User: My target is acyl-CoA thioester hydrolase from Antricoccus suffuscus: MVGEAVVEESSVRETYIHPVHLRWSDEDRNGHVNNSKFMTYTEDARIAWLGVMRAQTGAGPGSEGVILASLHCEYKAQVHFAHTKELEVLNTVRRIGSSSVELHQTVQVPGAEVVADLITVLVSFDYDAGRAAPWGDEQRAWLGKYVEGVGDAAAV

My starting design is a 69-residue minibinder: SPFSFYIKQKNGKLRLEADLPKDEFVKRLGIKASELKKEGDVYYYEPPKSDADSTKEINALIAKLLSPQ

In silico complex, binder last:
Amino acid sequence: MVGEAVVEESSVRETYIHPVHLRWSDEDRNGHVNNSKFMTYTEDARIAWLGVMRAQTGAGPGSEGVILASLHCEYKAQVHFAHTKELEVLNTVRRIGSSSVELHQTVQVPGAEVVADLITVLVSFDYDAGRAAPWGDEQRAWLGKYVEGVGDAAAV
Amino acid sequence: SPFSFYIKQKNGKLRLEADLPKDEFVKRLGIKASELKKEGDVYYYEPPKSDADSTKEINALIAKLLSPQ
Repeated sequence: MVGEAVVEESSVRETYIHPVHLRWSDEDRNGHVNNSKFMTYTEDARIAWLGVMRAQTGAGPGSEGVILASLHCEYKAQVHFAHTKELEVLNTVRRIGSSSVELHQTVQVPGAEVVADLITVLVSFDYDAGRAAPWGDEQRAWLGKYVEGVGDAAAV
Repeated sequence: SPFSFYIKQKNGKLRLEADLPKDEFVKRLGIKASELKKEGDVYYYEPPKSDADSTKEINALIAKLLSPQ
């Protein structure tokens, strides 16, 4: 019996990369990027990423259709403004629930050290119905392309 | 970055945890010591409930927590 029971997609994980161009106004008085700006950068990356899903699948929540159920952040390093003009936020997926996604975001200097790691749980929510809105098959498949270290996110 | 933190939202209530000494946690947030609660070895803060815009409230809490000392 050769592979007939379970057909898995490629194990190649996609990573969504959101570039961030730093502005002088992002600098605090100590020459570092203001730490609160990382929350802005990571939120922008989540919204842009979900926008790509909507464009590619024809469906999915916009910014007002998700609830941030939890956010865990580990700050690892400060960013010295004089040393870099660019950051990037990398989005990958840890888990896909019925109406939720556990997102892993990394803020880094391109090709260099990780500045911050975030684990964020987003819930797709139908405010008119007052309840979580399950992912459709196409959205689940799209999210599955980003699952870390597992090529079979679609099986979740 | 000197610490980690965790924000959870359920039914419009926010809970903020951080691996900071109590005095530093209180000082960063600008709250009364009595508003900081403890569960086991973890200190946490539950701000007064506000349903208007949880994203802005979350960002404001994080900004206070991360402000320069």

How does it sit?

Expert: Its first strand pairs with a target strand, binder Phe5, Ile7 and Gln9 making backbone hydrogen bonds to target Cys73, Leu71 and Ala69 respectively. Its second helix rests Ile62 on target Met39, and Leu66 on target Asn35 and Tyr75. All structures and binding effects here are computed estimates awaiting experimental confirmation. Each variant mutates the incumbent, the best binder so far, and is compared with it.

User: Gln9 also hydrogen-bonds to target Leu68's backbone. What happens to affinity with Gln9Gly and Ile62Val?

Expert: Predicted affinity falls, so the starting design stays. Val62 still meets target Met39, while Gly9 keeps only its bond to target Ala69. Glycine's flexibility may loosen the strand.

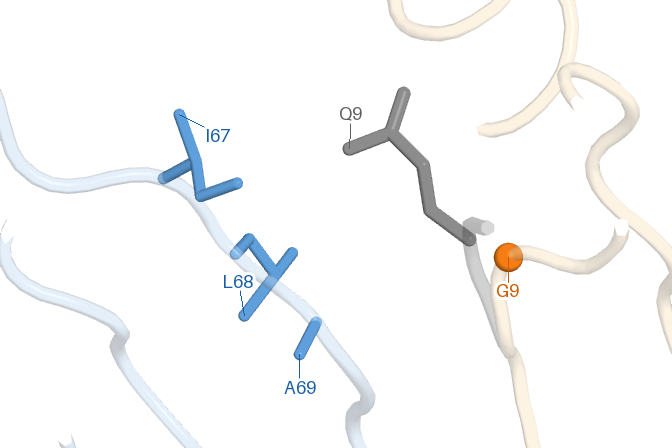
Gln9Gly near target Ile67, Leu68 and Ala69, with the old side chain grey, the new orange and target residues blue. Only one of the repeated predictions is pictured each time, with dashes for its possible hydrogen bonds; the text goes by what most predictions agree on, which may be fewer bonds.

User: Loop residue Pro68 has no steady target contact. What is your estimate for Pro68His with Ile62Val, over target Met39?

Expert: Binding strengthens, by this estimate, and both mutations enter the incumbent. His68 only grazes target Tyr75 and Gln78, but binder Ile7, Asn59 and Leu66 gain packing on target Leu71, Met39 and Phe38 respectively. The helix may seat better, though neither mutation can be credited alone.

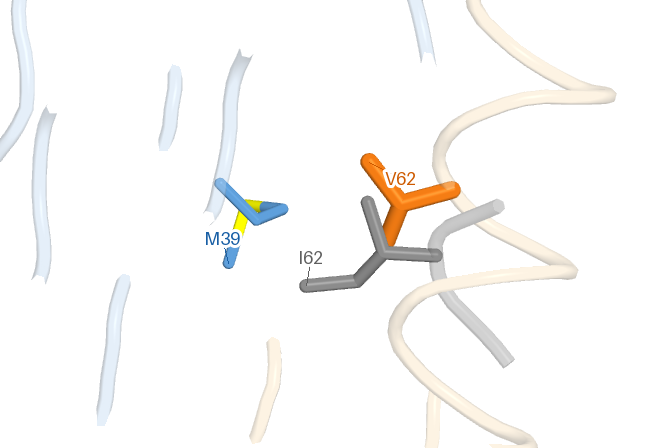
Ile62Val beside target Met39.

User: Strand residue Phe3 bonds to target Tyr75's backbone, and Leu66 contacts target Asn35, Phe38, Tyr75 and Gln78. Do Phe3Met and Leu66Met favour binding?

Expert: They disfavour it, in the prediction. Met3 keeps the backbone bond, but Met66 loses target Phe38 and the hydrogen bonds to Asn35 and Gln78. Binder Val62 also leaves target Met39. Flexible methionine may anchor the helix less well than branched leucine.

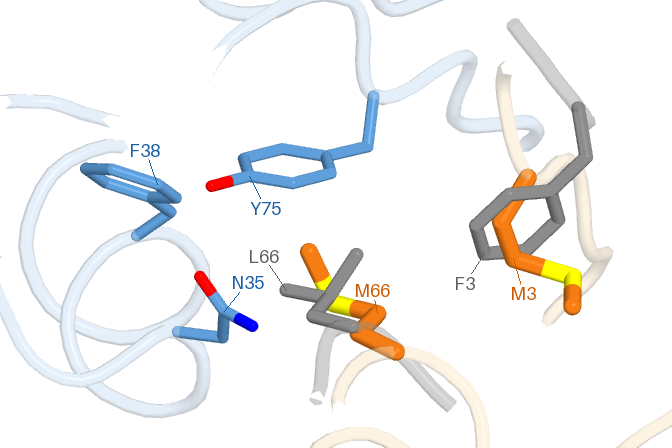
Leu66Met and Phe3Met near target Asn35, Phe38 and Tyr75.

User: Loop residue Pro2 brushes target Tyr75 and Lys76, and Gln9 pairs with target Ala69. What happens with Pro2Ile and Gln9Val?

Expert: Predicted affinity holds roughly steady, so the incumbent stays. Ile2 bonds to target Tyr75's backbone and packs on Lys76 and Ala77, while Val9 preserves the pairing. Packing lost on target Leu71, Met39 and Ser36 may offset the gains.

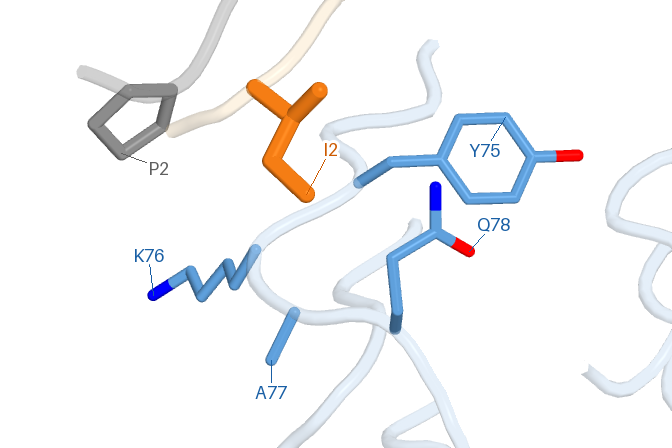
Pro2Ile beside target Tyr75, Lys76, Ala77 and Gln78.

User: Ile7 pairs with and packs against target Leu71. Would Ile7Arg, with Pro2Asp near target Lys76, strengthen, weaken or preserve binding?

Expert: Weaken it greatly, by this estimate, leaving no reliable placement. Arginine's charge plausibly suits the greasy surface of target Leu71 poorly, though Asp2 may contribute.

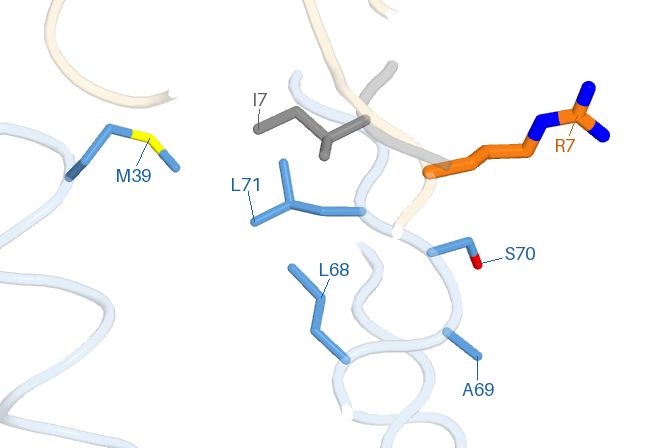
Ile7Arg near target Met39, Ala69 and Leu71, overlaid on the earlier design's pose.

User: Phe5 packs on target Met39, Leu71 and Cys73. Does Phe5Leu with Ile7Arg, next to target Leu71, favour binding?

Expert: The pair is predicted to disfavour it strongly, and the pose becomes uncertain. Arg7 is the shared suspect, although leucine also offers less surface than a ring.

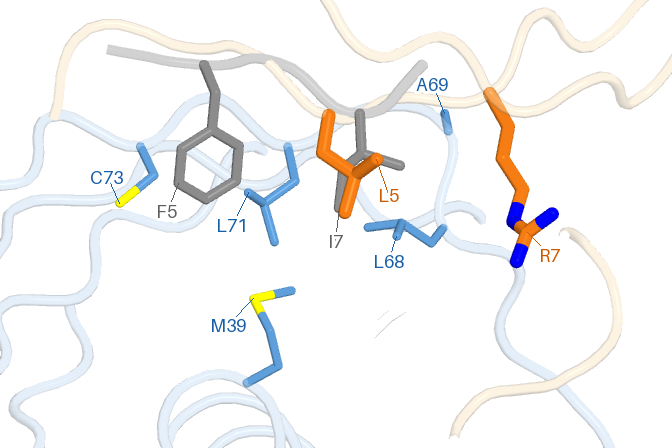
Phe5Leu and Ile7Arg near target Met39, Leu71 and Cys73, overlaid on the earlier design's pose.

User: What happens with Ile7Val and Gln9Pro, at the positions paired with target Leu71 and Ala69?

Expert: Predicted affinity rises sharply, making this the incumbent. Val7 keeps its backbone bond but sheds its packing, and Pro9, lacking an amide hydrogen, no longer bonds to target Ala69. The pose shifts, with binder Ser4, Phe5 and Tyr6 gaining packing on target Glu74, Tyr75 and Leu71 respectively. A smaller side chain and an earlier end to the pairing may together let the binder settle better.

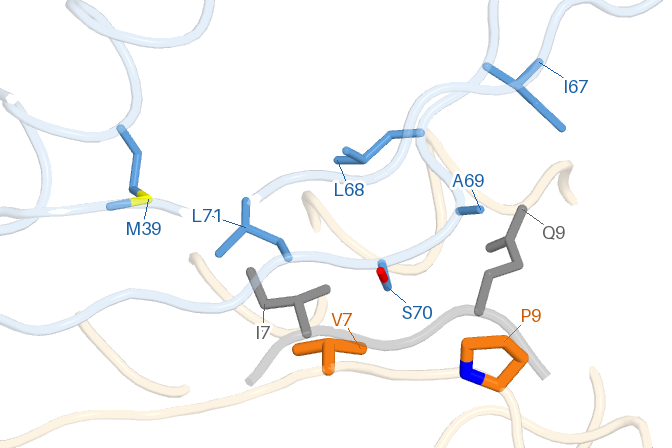
Ile7Val and Gln9Pro near target Met39, Ala69, Ser70 and Leu71.

User: Val7 pairs with target Leu71, and helix residue Ile58 packs on target Leu68, Ala69 and Ser70. What is your estimate for Val7Gln with Ile58Val?

Expert: Much weaker binding, by this estimate, with no dependable pose. Polar glutamine may sit badly by target Leu71, or shortening residue 58 may leave a gap.

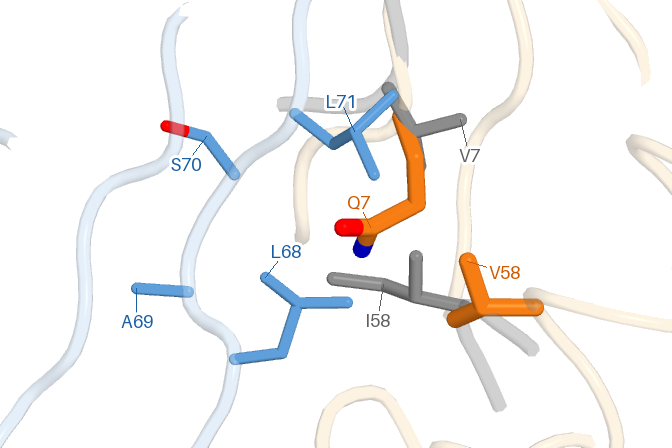
Ile58Val and Val7Gln along target Leu68 to Leu71.

User: At those same contacts, do Val7Ile and Ile58Leu favour binding?

Expert: They strongly disfavour it in the model, which cannot place the binder with confidence. Both remain hydrophobic, so shape probably matters. Earlier incumbents carried Ile7, suggesting that either Leu58 fits poorly or the shifted pose leaves less room at 7.

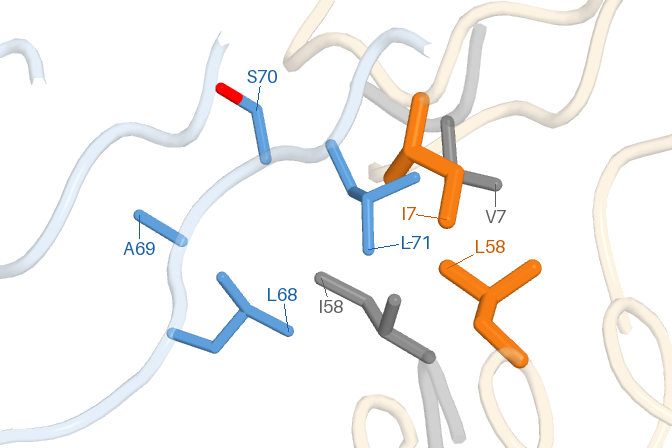
Ile58Leu and Val7Ile along target Leu68 to Leu71, overlaid on the earlier design's pose.

User: Helix residue Ser54 hydrogen-bonds to the backbone of target Leu68, which Ile58 also touches. What happens with Ser54Met and Ile58Asp?

Expert: Predicted affinity falls steeply, and no clear pose emerges. Methionine lacks serine's hydroxyl and aspartate puts charge into a packing position, so either could be responsible.

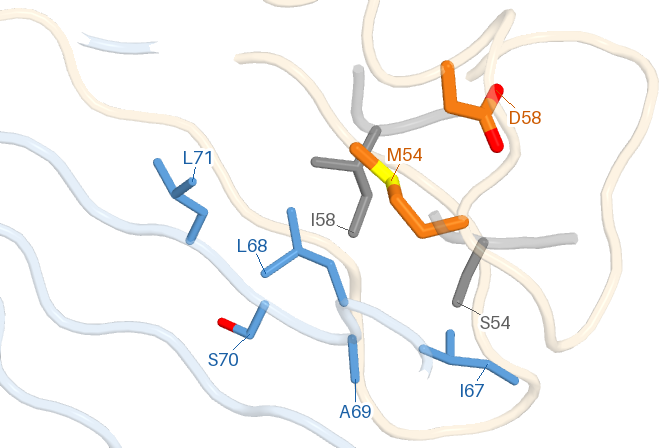
Ile58Asp and Ser54Met along target Ile67 to Leu71.

User: Phe3 now packs on target Tyr75 as well as pairing with it. How would you estimate Phe3Leu with Val7Lys, opposite target Leu71?

Expert: Binding weakens greatly, by this estimate, with the placement unresolved. Lysine may repeat arginine's apparent mismatch at 7, while Leu3 gives up an aromatic ring.

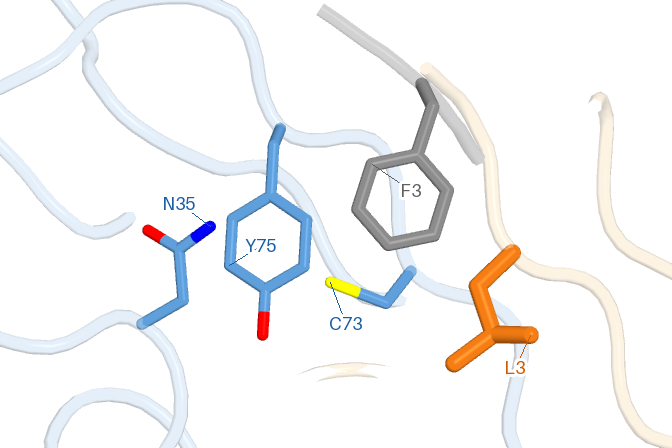
Phe3Leu near target Asn35, Cys73 and Tyr75, overlaid on the earlier design's pose.

User: Phe5 spans target Met39, Leu71, Cys73 and Tyr75, with Val7 alongside at target Leu71. Do Phe5Leu and Val7Leu favour binding?

Expert: They are predicted to disfavour it heavily, with no trustworthy pose. Leucine may underfill position 5 or crowd position 7, and it generally suits strands less well than valine.

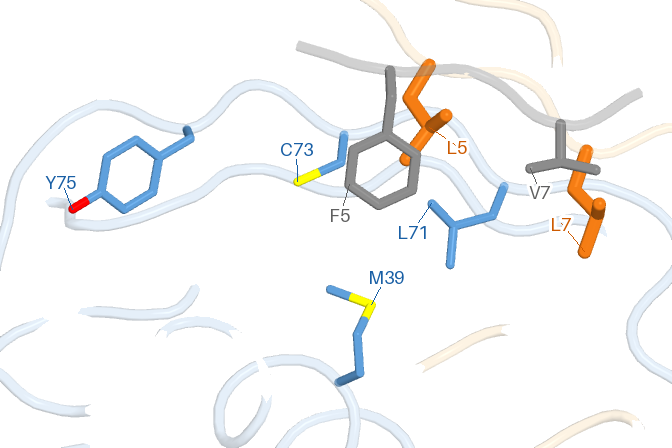
Phe5Leu and Val7Leu near target Met39, Leu71, Cys73 and Tyr75.

User: Helix residue Asn59 hydrogen-bonds to target Glu43, while Ile58 lies on the target strand. What happens with Ile58Asn and Asn59Tyr?

Expert: Predicted affinity drops sharply, and the binding mode is unclear. Asn58 makes a hydrophobic contact polar, and bulky tyrosine may be unable to reproduce the bond to target Glu43.

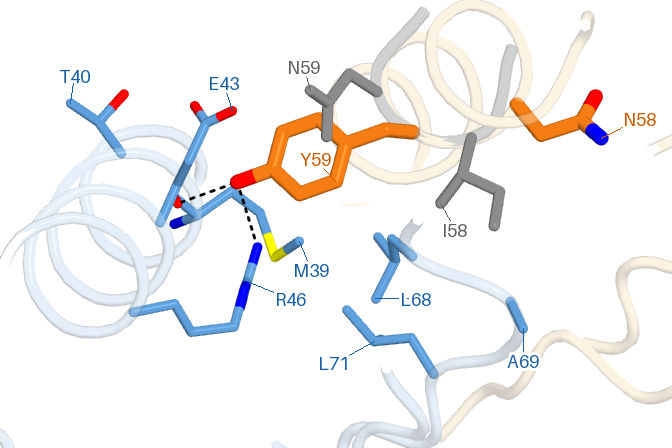
Asn59Tyr and Ile58Asn near target Met39, Glu43, Leu68 and Leu71.

User: Loop residue Asp53 just grazes target Tyr127. What is your estimate for Asp53Glu with Phe3Met, against target Tyr75?

Expert: Far weaker binding, by this estimate, without a settled pose. Losing the ring may matter, but Met3 retained a pose earlier, and the contacts don't explain so large a drop.

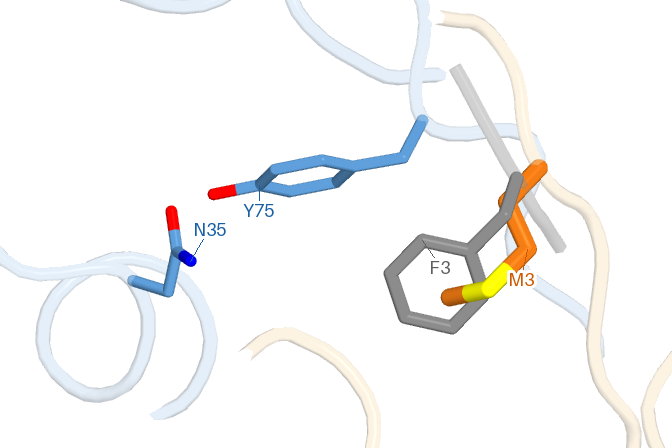
Phe3Met beside target Asn35 and Tyr75.

User: Does Phe5His, in the patch around target Met39 and Leu71, favour binding alongside Asp53Ala, near target Tyr127?

Expert: The prediction strongly disfavours the pair and gives no firm placement. Histidine may be too small and polar for that patch, although an effect of Ala53 on the binder's loop remains possible.

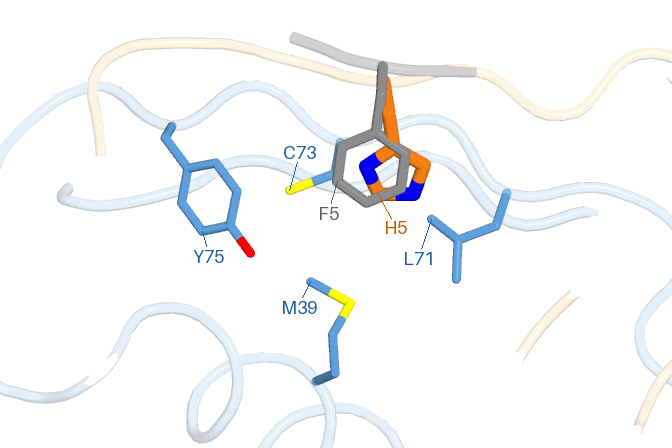
Phe5His near target Met39, Leu71, Cys73 and Tyr75, overlaid on the earlier design's pose.

User: What happens with Phe5Tyr in that patch, plus Ile58Arg over target Leu68 to Ser70?

Expert: Predicted affinity falls a long way, and the pose is again doubtful. Tyrosine's hydroxyl may lack room or a partner, but arginine's bulk and charge could account for the drop alone.

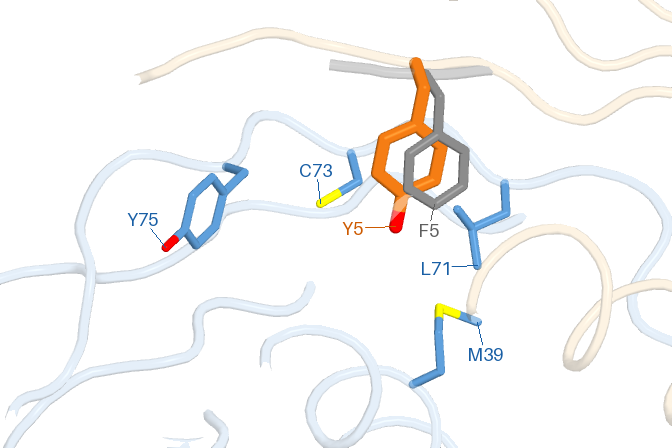
Phe5Tyr near target Met39, Leu71, Cys73 and Tyr75.

User: Strand residue Lys8 lightly touches target Ser70. How would you estimate Lys8Ser with Phe5Val, in the same patch by target Met39?

Expert: Binding weakens, by this estimate, though a pose survives. Ser8 still grazes target Ser70. Val5 keeps the backbone bond to target Cys73 but loses the ring's packing, which probably outweighs new helix contacts with target Met39, Leu71 and Ser36.

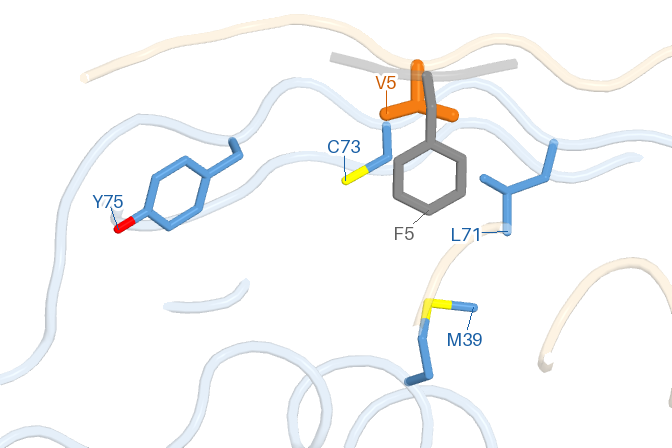
Phe5Val near target Met39, Leu71, Cys73 and Tyr75.

User: Which design is best overall?

Expert: The incumbent carrying Ile7Val, Gln9Pro, Ile62Val and Pro68His, which has a confidently modelled interface and is predicted to bind far better than the start: SPFSFYVKPKNGKLRLEADLPKDEFVKRLGIKASELKKEGDVYYYEPPKSDADSTKEINALVAKLLSHQ

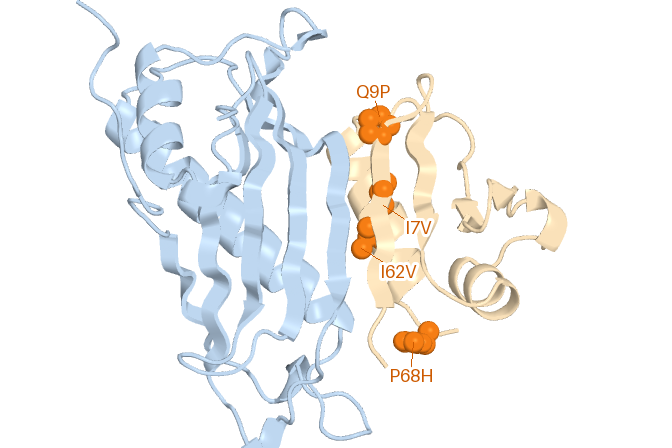
The whole final complex, with the target pale blue, the binder pale orange and side chains that differ from the start as orange spheres.

User: So what does this target want from a binder?

Expert: The predictions favour a strand paired through binder positions 3, 5 and 7 with target Tyr75, Cys73 and Leu71. They prefer phenylalanine at 3 and especially at 5, where the ring covers a hydrophobic patch, and compact valine at 7 together with proline at 9.

On the binder's helix, they favour small hydroxyl-bearing Ser54 and Thr55 bonding to target Leu68's backbone, and Asn59 bonding to target Glu43. Branched hydrophobic residues supply the packing, with Ile58 on target Leu68 to Ser70, Val62 on target Met39, and Leu66 on target Ser36 and Tyr75.

Because the mutations come in pairs, individual preferences remain inferences. Still, the predictions argue against charged or polar side chains at 7 and 58, glycine at 9, methionine at 66 and replacing either phenylalanine. Even conservative hydrophobic swaps at 7 and 58 look risky in the final pose.